A methionine on a surface helix of HsaB, the reductase subunit of a bacterial flavin-dependent monooxygenase, marks the site for this 82-residue minibinder. Nearby lie strands bearing phenylalanines and a polar loop rich in serine.

Target sequence: MIAFEAMTADSVVLRRAFGCFPSGVTAVCAMVDNEPIGMAASAFTSVSVTPPLVSVCFQTSSSTWPRLRGCARLGISVLAEGHDEICMSLSRKKSDRFADIAWDRTSAGGVFVHGATAWLDCSLYSEVPAGDHTVALFEIHGLRADPEAAPLVFHGSRFRRLAAI

Starting binder: GLSKDVKEEIKKVEALLEKYKNSKYAERLKKASENLIKKAEAGDPSVLDMLKQLEMVIKYMGDERDDDGDGTFIEAMLDDML

Co-folded model of the target and the binder:
């Protein structure tokens, strides 16, 4: 007989189940008021080829997304092995989130993390409310990818590295 | 006997727990530390990496932070340790 855990207000059970699905990690970053601003997310998905779209999910409570969503261009960096500390830096409130991050920018204002496996130069395409998150869709205008680079993986509620088969 | 690396990492974790003892998360973090020390005493070979991950979580939970991104990383890691 199949038995399920009932859904409760306790998010621990749900986050453990979400962690069963392995994901990459992205940083969504842009220049705002002459400083780099960004945040990290594991809820990244390729969506469309024509037009070229990706999605990233953000909490509706995010203090950073309201600043990013107004930018003409945003950089999405697909993070690499060893970038786990960048995820911690991008949630700091009191300090410069980018002080210990090697980054670069374009003239259009996208911000990109050095050493990432891919850089996607994007603009916001649309947003869809989804409970306590927003699904943001981004159109890609240009990209750079290194398929040989080792990715940062999030799985089992831990940062992991990818092993060859 | 615990290895030198494990003993050193336990000392780092204990110092961070003292630094953030007034955090609303202090009891959860202390409990996670106690669970990992028990695993170390039982000879679990993964404990050094787990202690380093706990060190990261204590630093995150002790600093002021924004509700940013998809909200899953550090909360999920802490939940798994408790």
């Amino acid at each position: 007989m199949i038995a399920f855990e009932a859904m409760t207000a306790d998010s621990v059970v749900l986050r453990r189940a979400f962690g069963c699905f392995p994901s990459g990690v992205t940083a969504v970053c842009a220049m705002v008021d002459n400083e780099p601003i960004g945040m990290a997310a594991s809820a990244f998905t390729s969506v469309s080829v024509t037009p070229p779209l990706v999605s990233v999910c953000f909490q509706t409570s995010s203090s950073t997304w309201p600043r990013l969503r107004g930018c003409a261009r945003l950089g999405i960096s697909v993070l690499a092995e060893g970038h786990d500390e960048i995820c911690m830096s991008l949630s700091r409130k009191k300090s410069d989130r980018f002080a210990d991050i090697a980054w670069d920018r374009t003239s259009a204002g996208g911000v990109f993390v050095h050493g990432a496996t891919a850089w996607l130069d994007c603009s916001l395409y649309s947003e869809v409310p989804a409970g306590d998150h927003t699904v943001a869709l981004f159109e890609i205008h240009g990209l750079r990818a290194d398929p040989e680079a080792a990715p940062l993986v999030f799985h089992g509620s831990r940062f992991r590295r990818l092993a060859a088969i | 006997g615990l290895s030198k690396d494990v003993k050193e990492e336990i000392k780092k974790v204990e110092a961070l727990l003292e630094k953030y003892k007034n955090s609303k998360y202090a009891e959860r973090l202390k409990k996670a530390s106690e669970n990992l020390i028990k695993k170390a005493e039982a000879g679990d070979p993964s404990v050094l990496d787990m202690l380093k991950q706990l060190e990261m979580v204590i630093k995150y939970m002790g600093d002021e932070r924004d509700d940013d991104g998809d909200g899953t990383f550090i909360e999920a890691m802490l939940d798994d340790m408790l």

That methionine is target Met88. The binder meets it with its third and fourth helices, while the acidic loop between them reaches toward the target's serines. All structures and outcomes here are computed predictions, and none has been confirmed by experiment. Each trial is compared with the incumbent, the best design so far.

The first trial is p.Asp66His. This loop aspartate hydrogen bonds to target Ser63 and Ser91, rests against Lys93 and forms a salt bridge with Arg97. Predicted binding is about the same, and the starting design stays. Histidine touches only target Arg92, but binder Asp67 picks up a bond to Ser63, so neighbours may be compensating.

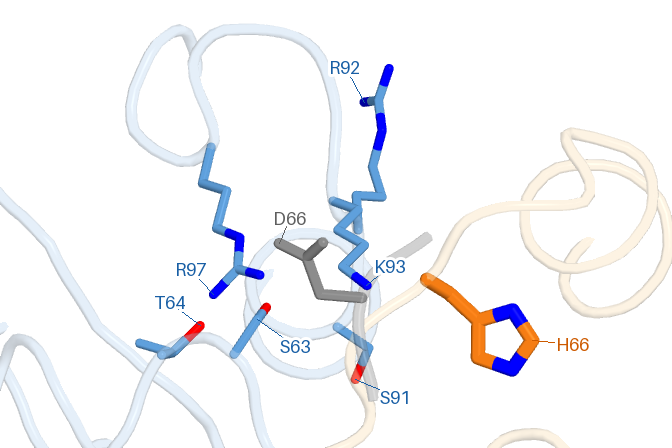
The p.Asp66His site, with the old side chain in gray, the new one in orange, and target residues including Ser63, Arg92 and Arg97 in blue. These views use one predicted model apiece and draw its polar contacts as dashes; the text counts only contacts that most of the models share.

Next comes p.Asp68Lys + p.Gly69Lys. Binder Asp68 touches target Met39, hydrogen bonds along Ser62 to Thr64 and pairs with Arg97, while Gly69 makes a backbone bond to target Gln59. The pair is level by the score and is not kept. The variant cannot be placed reliably on the target, so contacts cannot explain the tie.

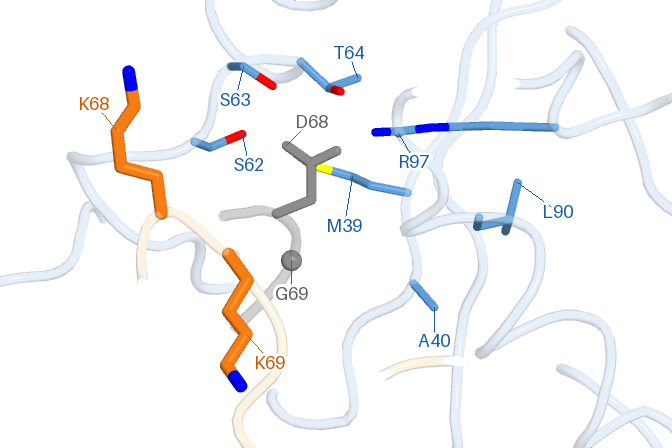
The p.Asp68Lys + p.Gly69Lys variant overlaid on the earlier pose, near target Ser62, Thr64 and Arg97.

In the fourth helix, p.Thr72Gln replaces a threonine that has no consistent target contact. Predicted affinity increases, and this becomes the incumbent. Glutamine lies against target Gln59, probably because its longer side chain spans a gap that threonine cannot. Several contacts in the binder's loop also rearrange.

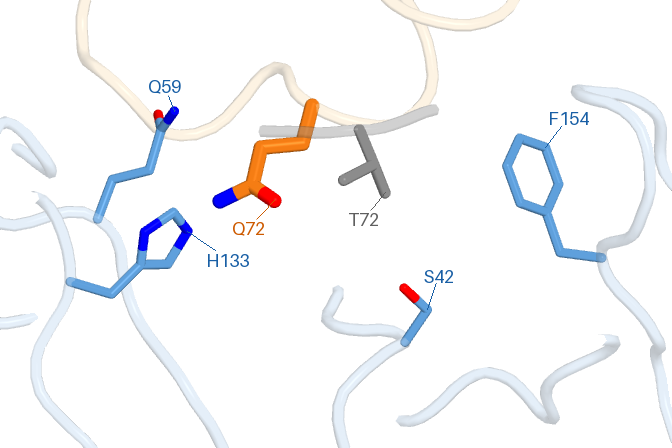
The p.Thr72Gln substitution beside target Gln59 and His133.

The substitution p.Ile74Leu moves the branch point of a side chain nestled against target Met88, Ser91 and Arg92. The two designs tie in silico, so isoleucine remains. Leucine loses Arg92 but retains the other partners, suggesting that a similarly sized aliphatic group serves equally well.

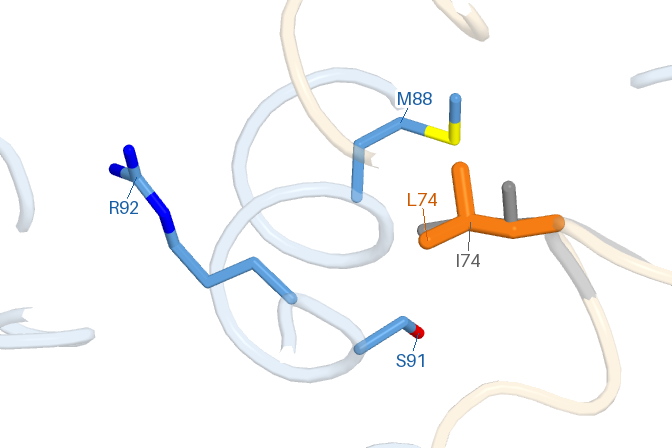
The p.Ile74Leu substitution among target Met88, Ser91 and Arg92.

With p.Gln72Gly, the side chain lying against target Gln59 is removed. Predicted binding is weaker, and glutamine stays. Glycine only grazes Gln59, and binder Lys59 and Tyr60 lose contacts with the target helix. Both the lost reach and glycine's poor helix propensity could contribute.

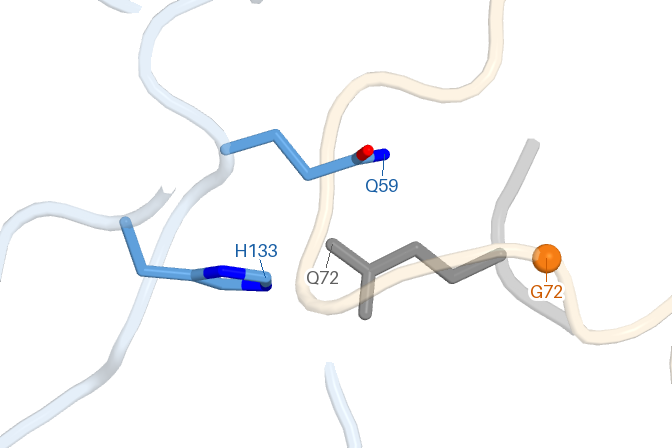
The p.Gln72Gly site with target Gln59 and His133.

The trial of p.Met77Leu alters a residue that sits against target Met88, Phe154 and Phe159. It underperforms in silico and is set aside. Leucine still meets Met88 and Phe159 but misses Phe154. Methionine's longer, unbranched chain seems better able to span this hydrophobic patch.

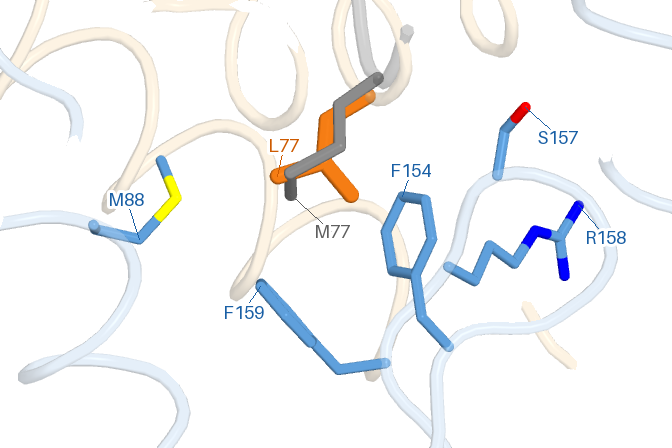
The p.Met77Leu substitution facing target Met88, Phe154 and Phe159.

Back in the loop, p.Glu64Gln neutralizes a glutamate that touches target Arg92 and Lys93 and bonds to the latter's backbone. Predicted affinity is essentially unchanged, and the incumbent stands. Glutamine keeps only Arg92, while binder Asp66 gains a salt bridge to Lys93 that may offset the loss.

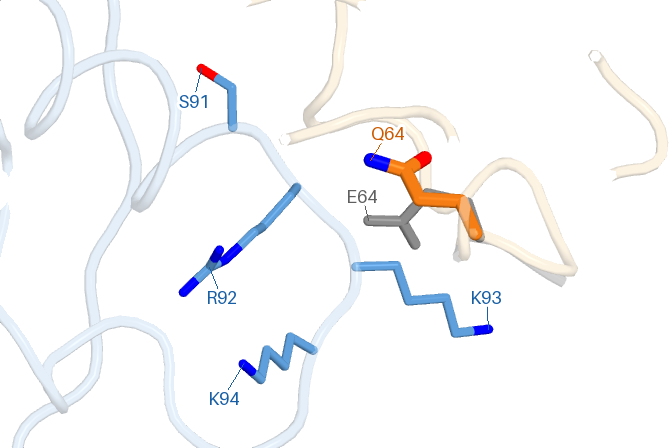
The p.Glu64Gln site alongside target Arg92 and Lys93.

In the third helix, p.Gln53Ala shortens a residue that bonds to the backbone of target Ser157 and leans on Arg158. The result is comparable by the score, and glutamine is retained. Alanine scarcely reaches Arg158, which implies that these contacts add little in this design.

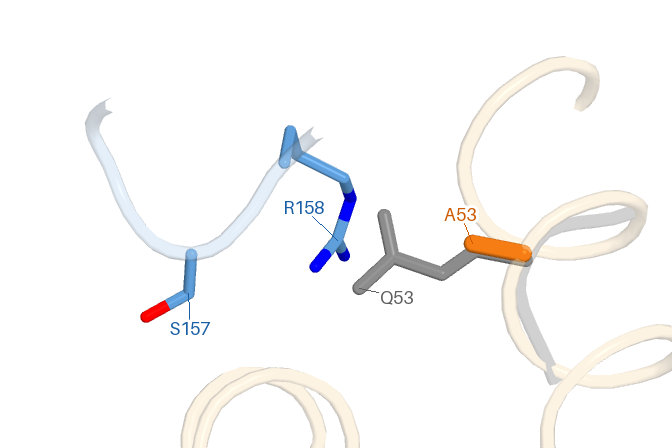
The p.Gln53Ala substitution near target Ser157 and Arg158.

Then p.Ala76Gln extends a residue whose only contact is a bond from its backbone to target Ser157. The variant outperforms the incumbent in silico and replaces it. Glutamine preserves that bond and also settles against target Phe154. The likely benefit is extra coverage of the ring, since even a polar side chain has methylene groups to pack with.

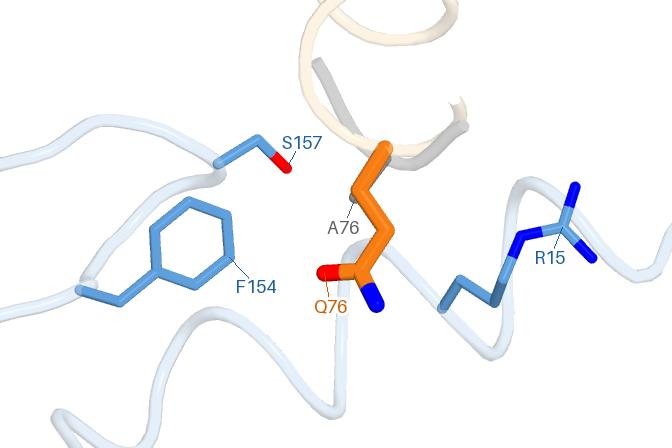
The p.Ala76Gln substitution with target Arg15, Phe154 and Ser157.

The substitution p.Tyr60Arg exchanges a ring resting on target Met88, Ser89 and Arg92 for a flexible cation. Predicted affinity decreases, so tyrosine stays. Arginine still touches Met88 and Arg92 and hydrogen bonds to Ser89, but binder Lys59 loses its salt bridge to target Glu85. A positive charge beside Arg92, or the absence of a flat ring, may cost more than the new bond returns.

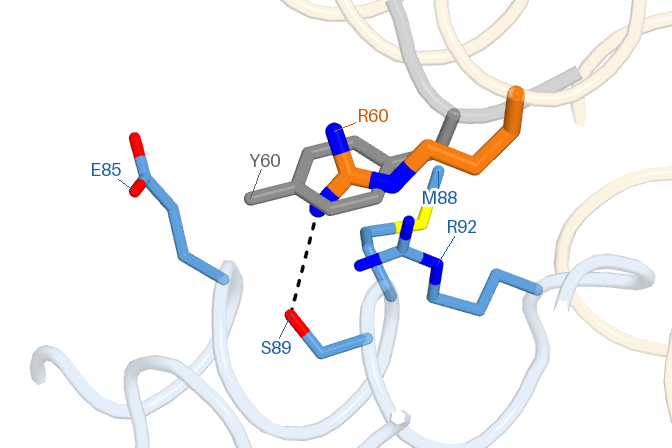
The p.Tyr60Arg site against target Glu85, Met88, Ser89 and Arg92.

Near the binder's C terminus, p.Asp79Ala replaces a residue with a salt bridge to target Arg15 and a backbone bond to Arg16. Predicted binding holds steady, and the change is not adopted. Alanine makes no lasting contact. The ion pair may be worth little, as is common where water competes for the charges.

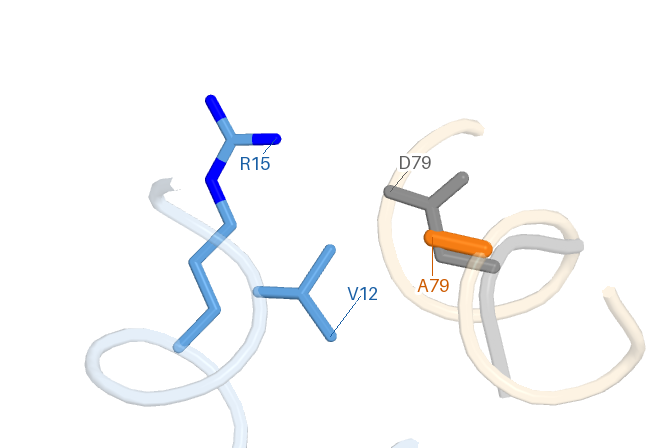
The p.Asp79Ala site beside target Val12 and Arg15.

The next trial combines p.Asp68Val + p.Gln72Leu. In the incumbent, Asp68 engages target Ser63, Lys93 and Arg97, and Gln72 meets target Gln59. This variant is far inferior by the score and is dropped. The binder shifts on the target: valine only brushes Gln59 and Ser91, leucine moves onto Phe154, and binder Tyr60 loses Ser89 and Arg92. Placing nonpolar groups at two polar contacts may unseat the pose, though neither substitution can be blamed alone.

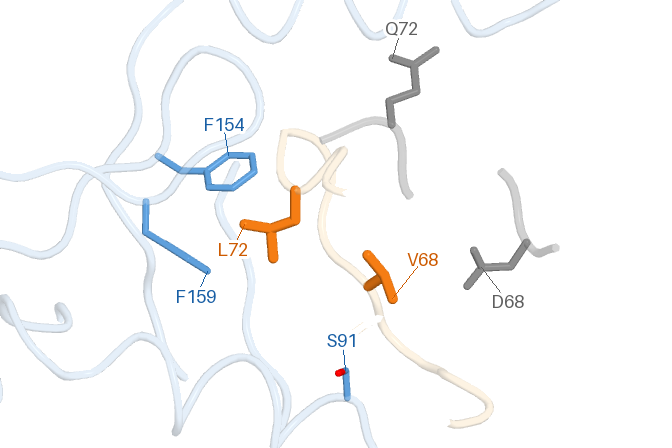
The p.Asp68Val + p.Gln72Leu sites, with the earlier binder overlaid on the new pose, near target Ser91, Phe154 and Phe159.

Another pair, p.Asp79Glu + p.Asp80Gly, changes the aspartate that meets target Arg15 and Arg16 and its neighbour, which touches Ser157. Predicted binding is stronger, and both substitutions join the incumbent. Glutamate keeps the Arg15 bridge and reaches target Val12, while glycine hardly meets Ser157. Elsewhere, binder Gln53 gains a bond to the backbone of target Phe159, and binder Ile74 gains contact with Arg92. Longer reach or a more flexible tail could help, but their effects cannot be separated.

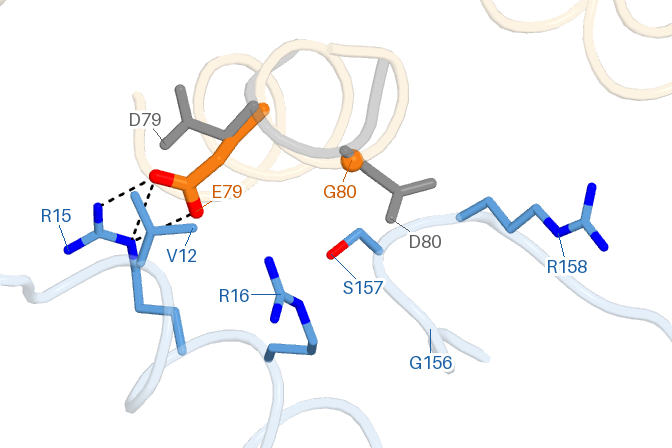
The p.Asp79Glu + p.Asp80Gly substitutions with target Val12, Arg15 and Ser157.

With p.Met56Trp, an indole replaces a side chain tucked among target Asp84, Glu85, Met88 and Phe159. Predicted affinity decreases sharply, and methionine remains. Despite its size, tryptophan only skims Asp84 and Met88, and binder Gln53 and Tyr60 both lose hydrogen bonds. The rigid ring probably cannot fit where methionine bends, disturbing the seating of the helix.

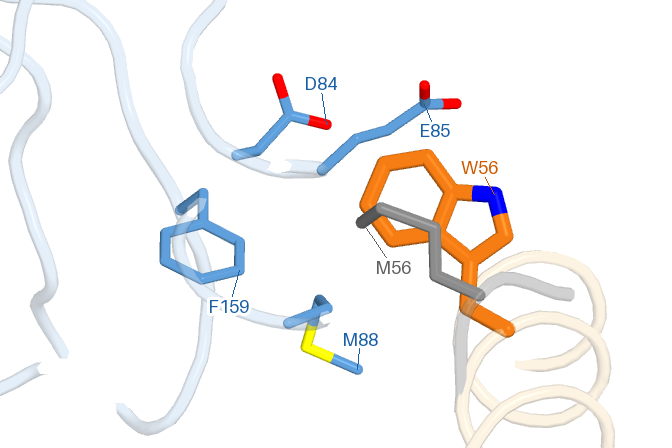
The p.Met56Trp substitution amid target Asp84, Glu85, Met88 and Phe159.

The trial of p.Tyr60His revisits the tyrosine, which now bonds to target Glu85 as well as touching Met88, Ser89 and Arg92. It performs about equally in silico, leaving the incumbent in place. Histidine retains the Glu85 bond and the Met88 contact. Read alongside arginine, this suggests that a largely neutral, polar ring suits the position.

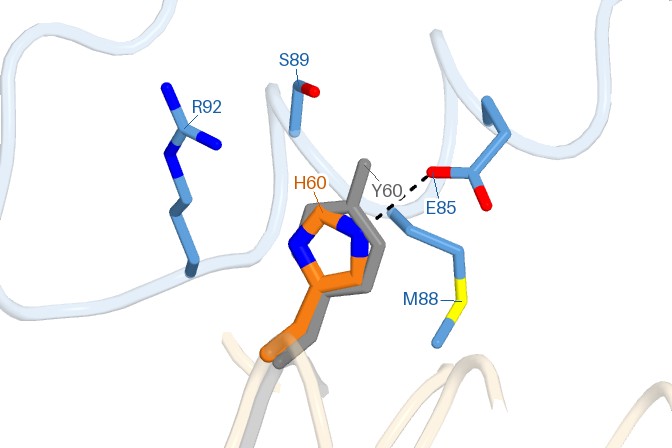
The p.Tyr60His site with target Glu85, Met88, Ser89 and Arg92.

The substitution p.Ile74Trp enlarges the residue lying on target Met88, Ser91 and Arg92. It is inferior by the score and is not kept. Tryptophan adds target Cys87 and Phe159 and bonds to Ser91, but it leaves Arg92, and binder Gln53, Met56 and Tyr60 each lose a contact. Its bulk appears to gain ground at the third helix's expense.

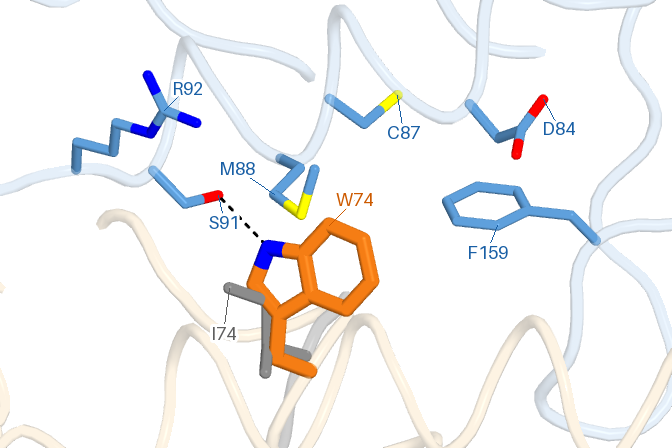
The p.Ile74Trp substitution near target Cys87, Met88, Ser91 and Phe159.

The best design overall carries p.Thr72Gln + p.Ala76Gln + p.Asp79Glu + p.Asp80Gly. It is far superior to the start by the score, and its interface is predicted with confidence.

Final binder: GLSKDVKEEIKKVEALLEKYKNSKYAERLKKASENLIKKAEAGDPSVLDMLKQLEMVIKYMGDERDDDGDGQFIEQMLEGML

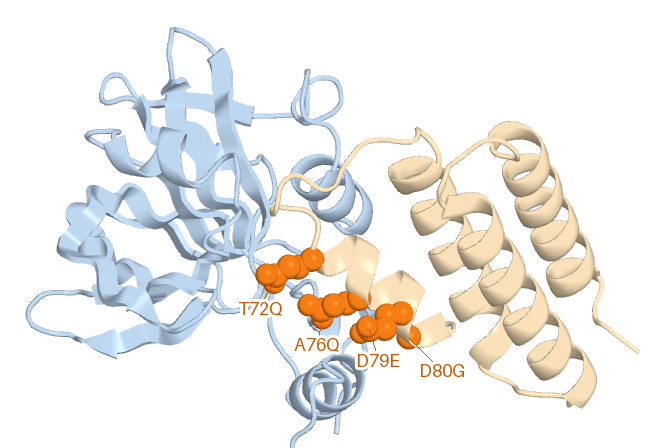
The whole final complex, with the target in pale blue, the binder in pale orange and side chains that differ from the start as orange spheres.

For this target, the predictions favor a closely fitted hydrophobic centre over its Met88, Phe154 and Phe159. On the binder, that means flexible methionines at 56 and 77, a medium aliphatic residue at 74, and tyrosine or histidine at 60. Binder Phe73, never varied here, lies against the target's Val25, Ala40, Ala41 and Phe154, among others.

Around that centre, they favor polar side chains with reach: binder Gln72, which ends up hydrogen bonded to target Gln59 and His133, and binder Gln76 against target Phe154. Binder Glu79 and Gly80 are favored as a pair. The binder's Asp68 and Asp70 face the target's serine loop and Arg97, although several loop substitutions make little computed difference. The changes to avoid in the binder are tryptophan at 56 or 74, arginine at 60, glycine at 72, leucine at 77, and valine at 68 combined with leucine at 72.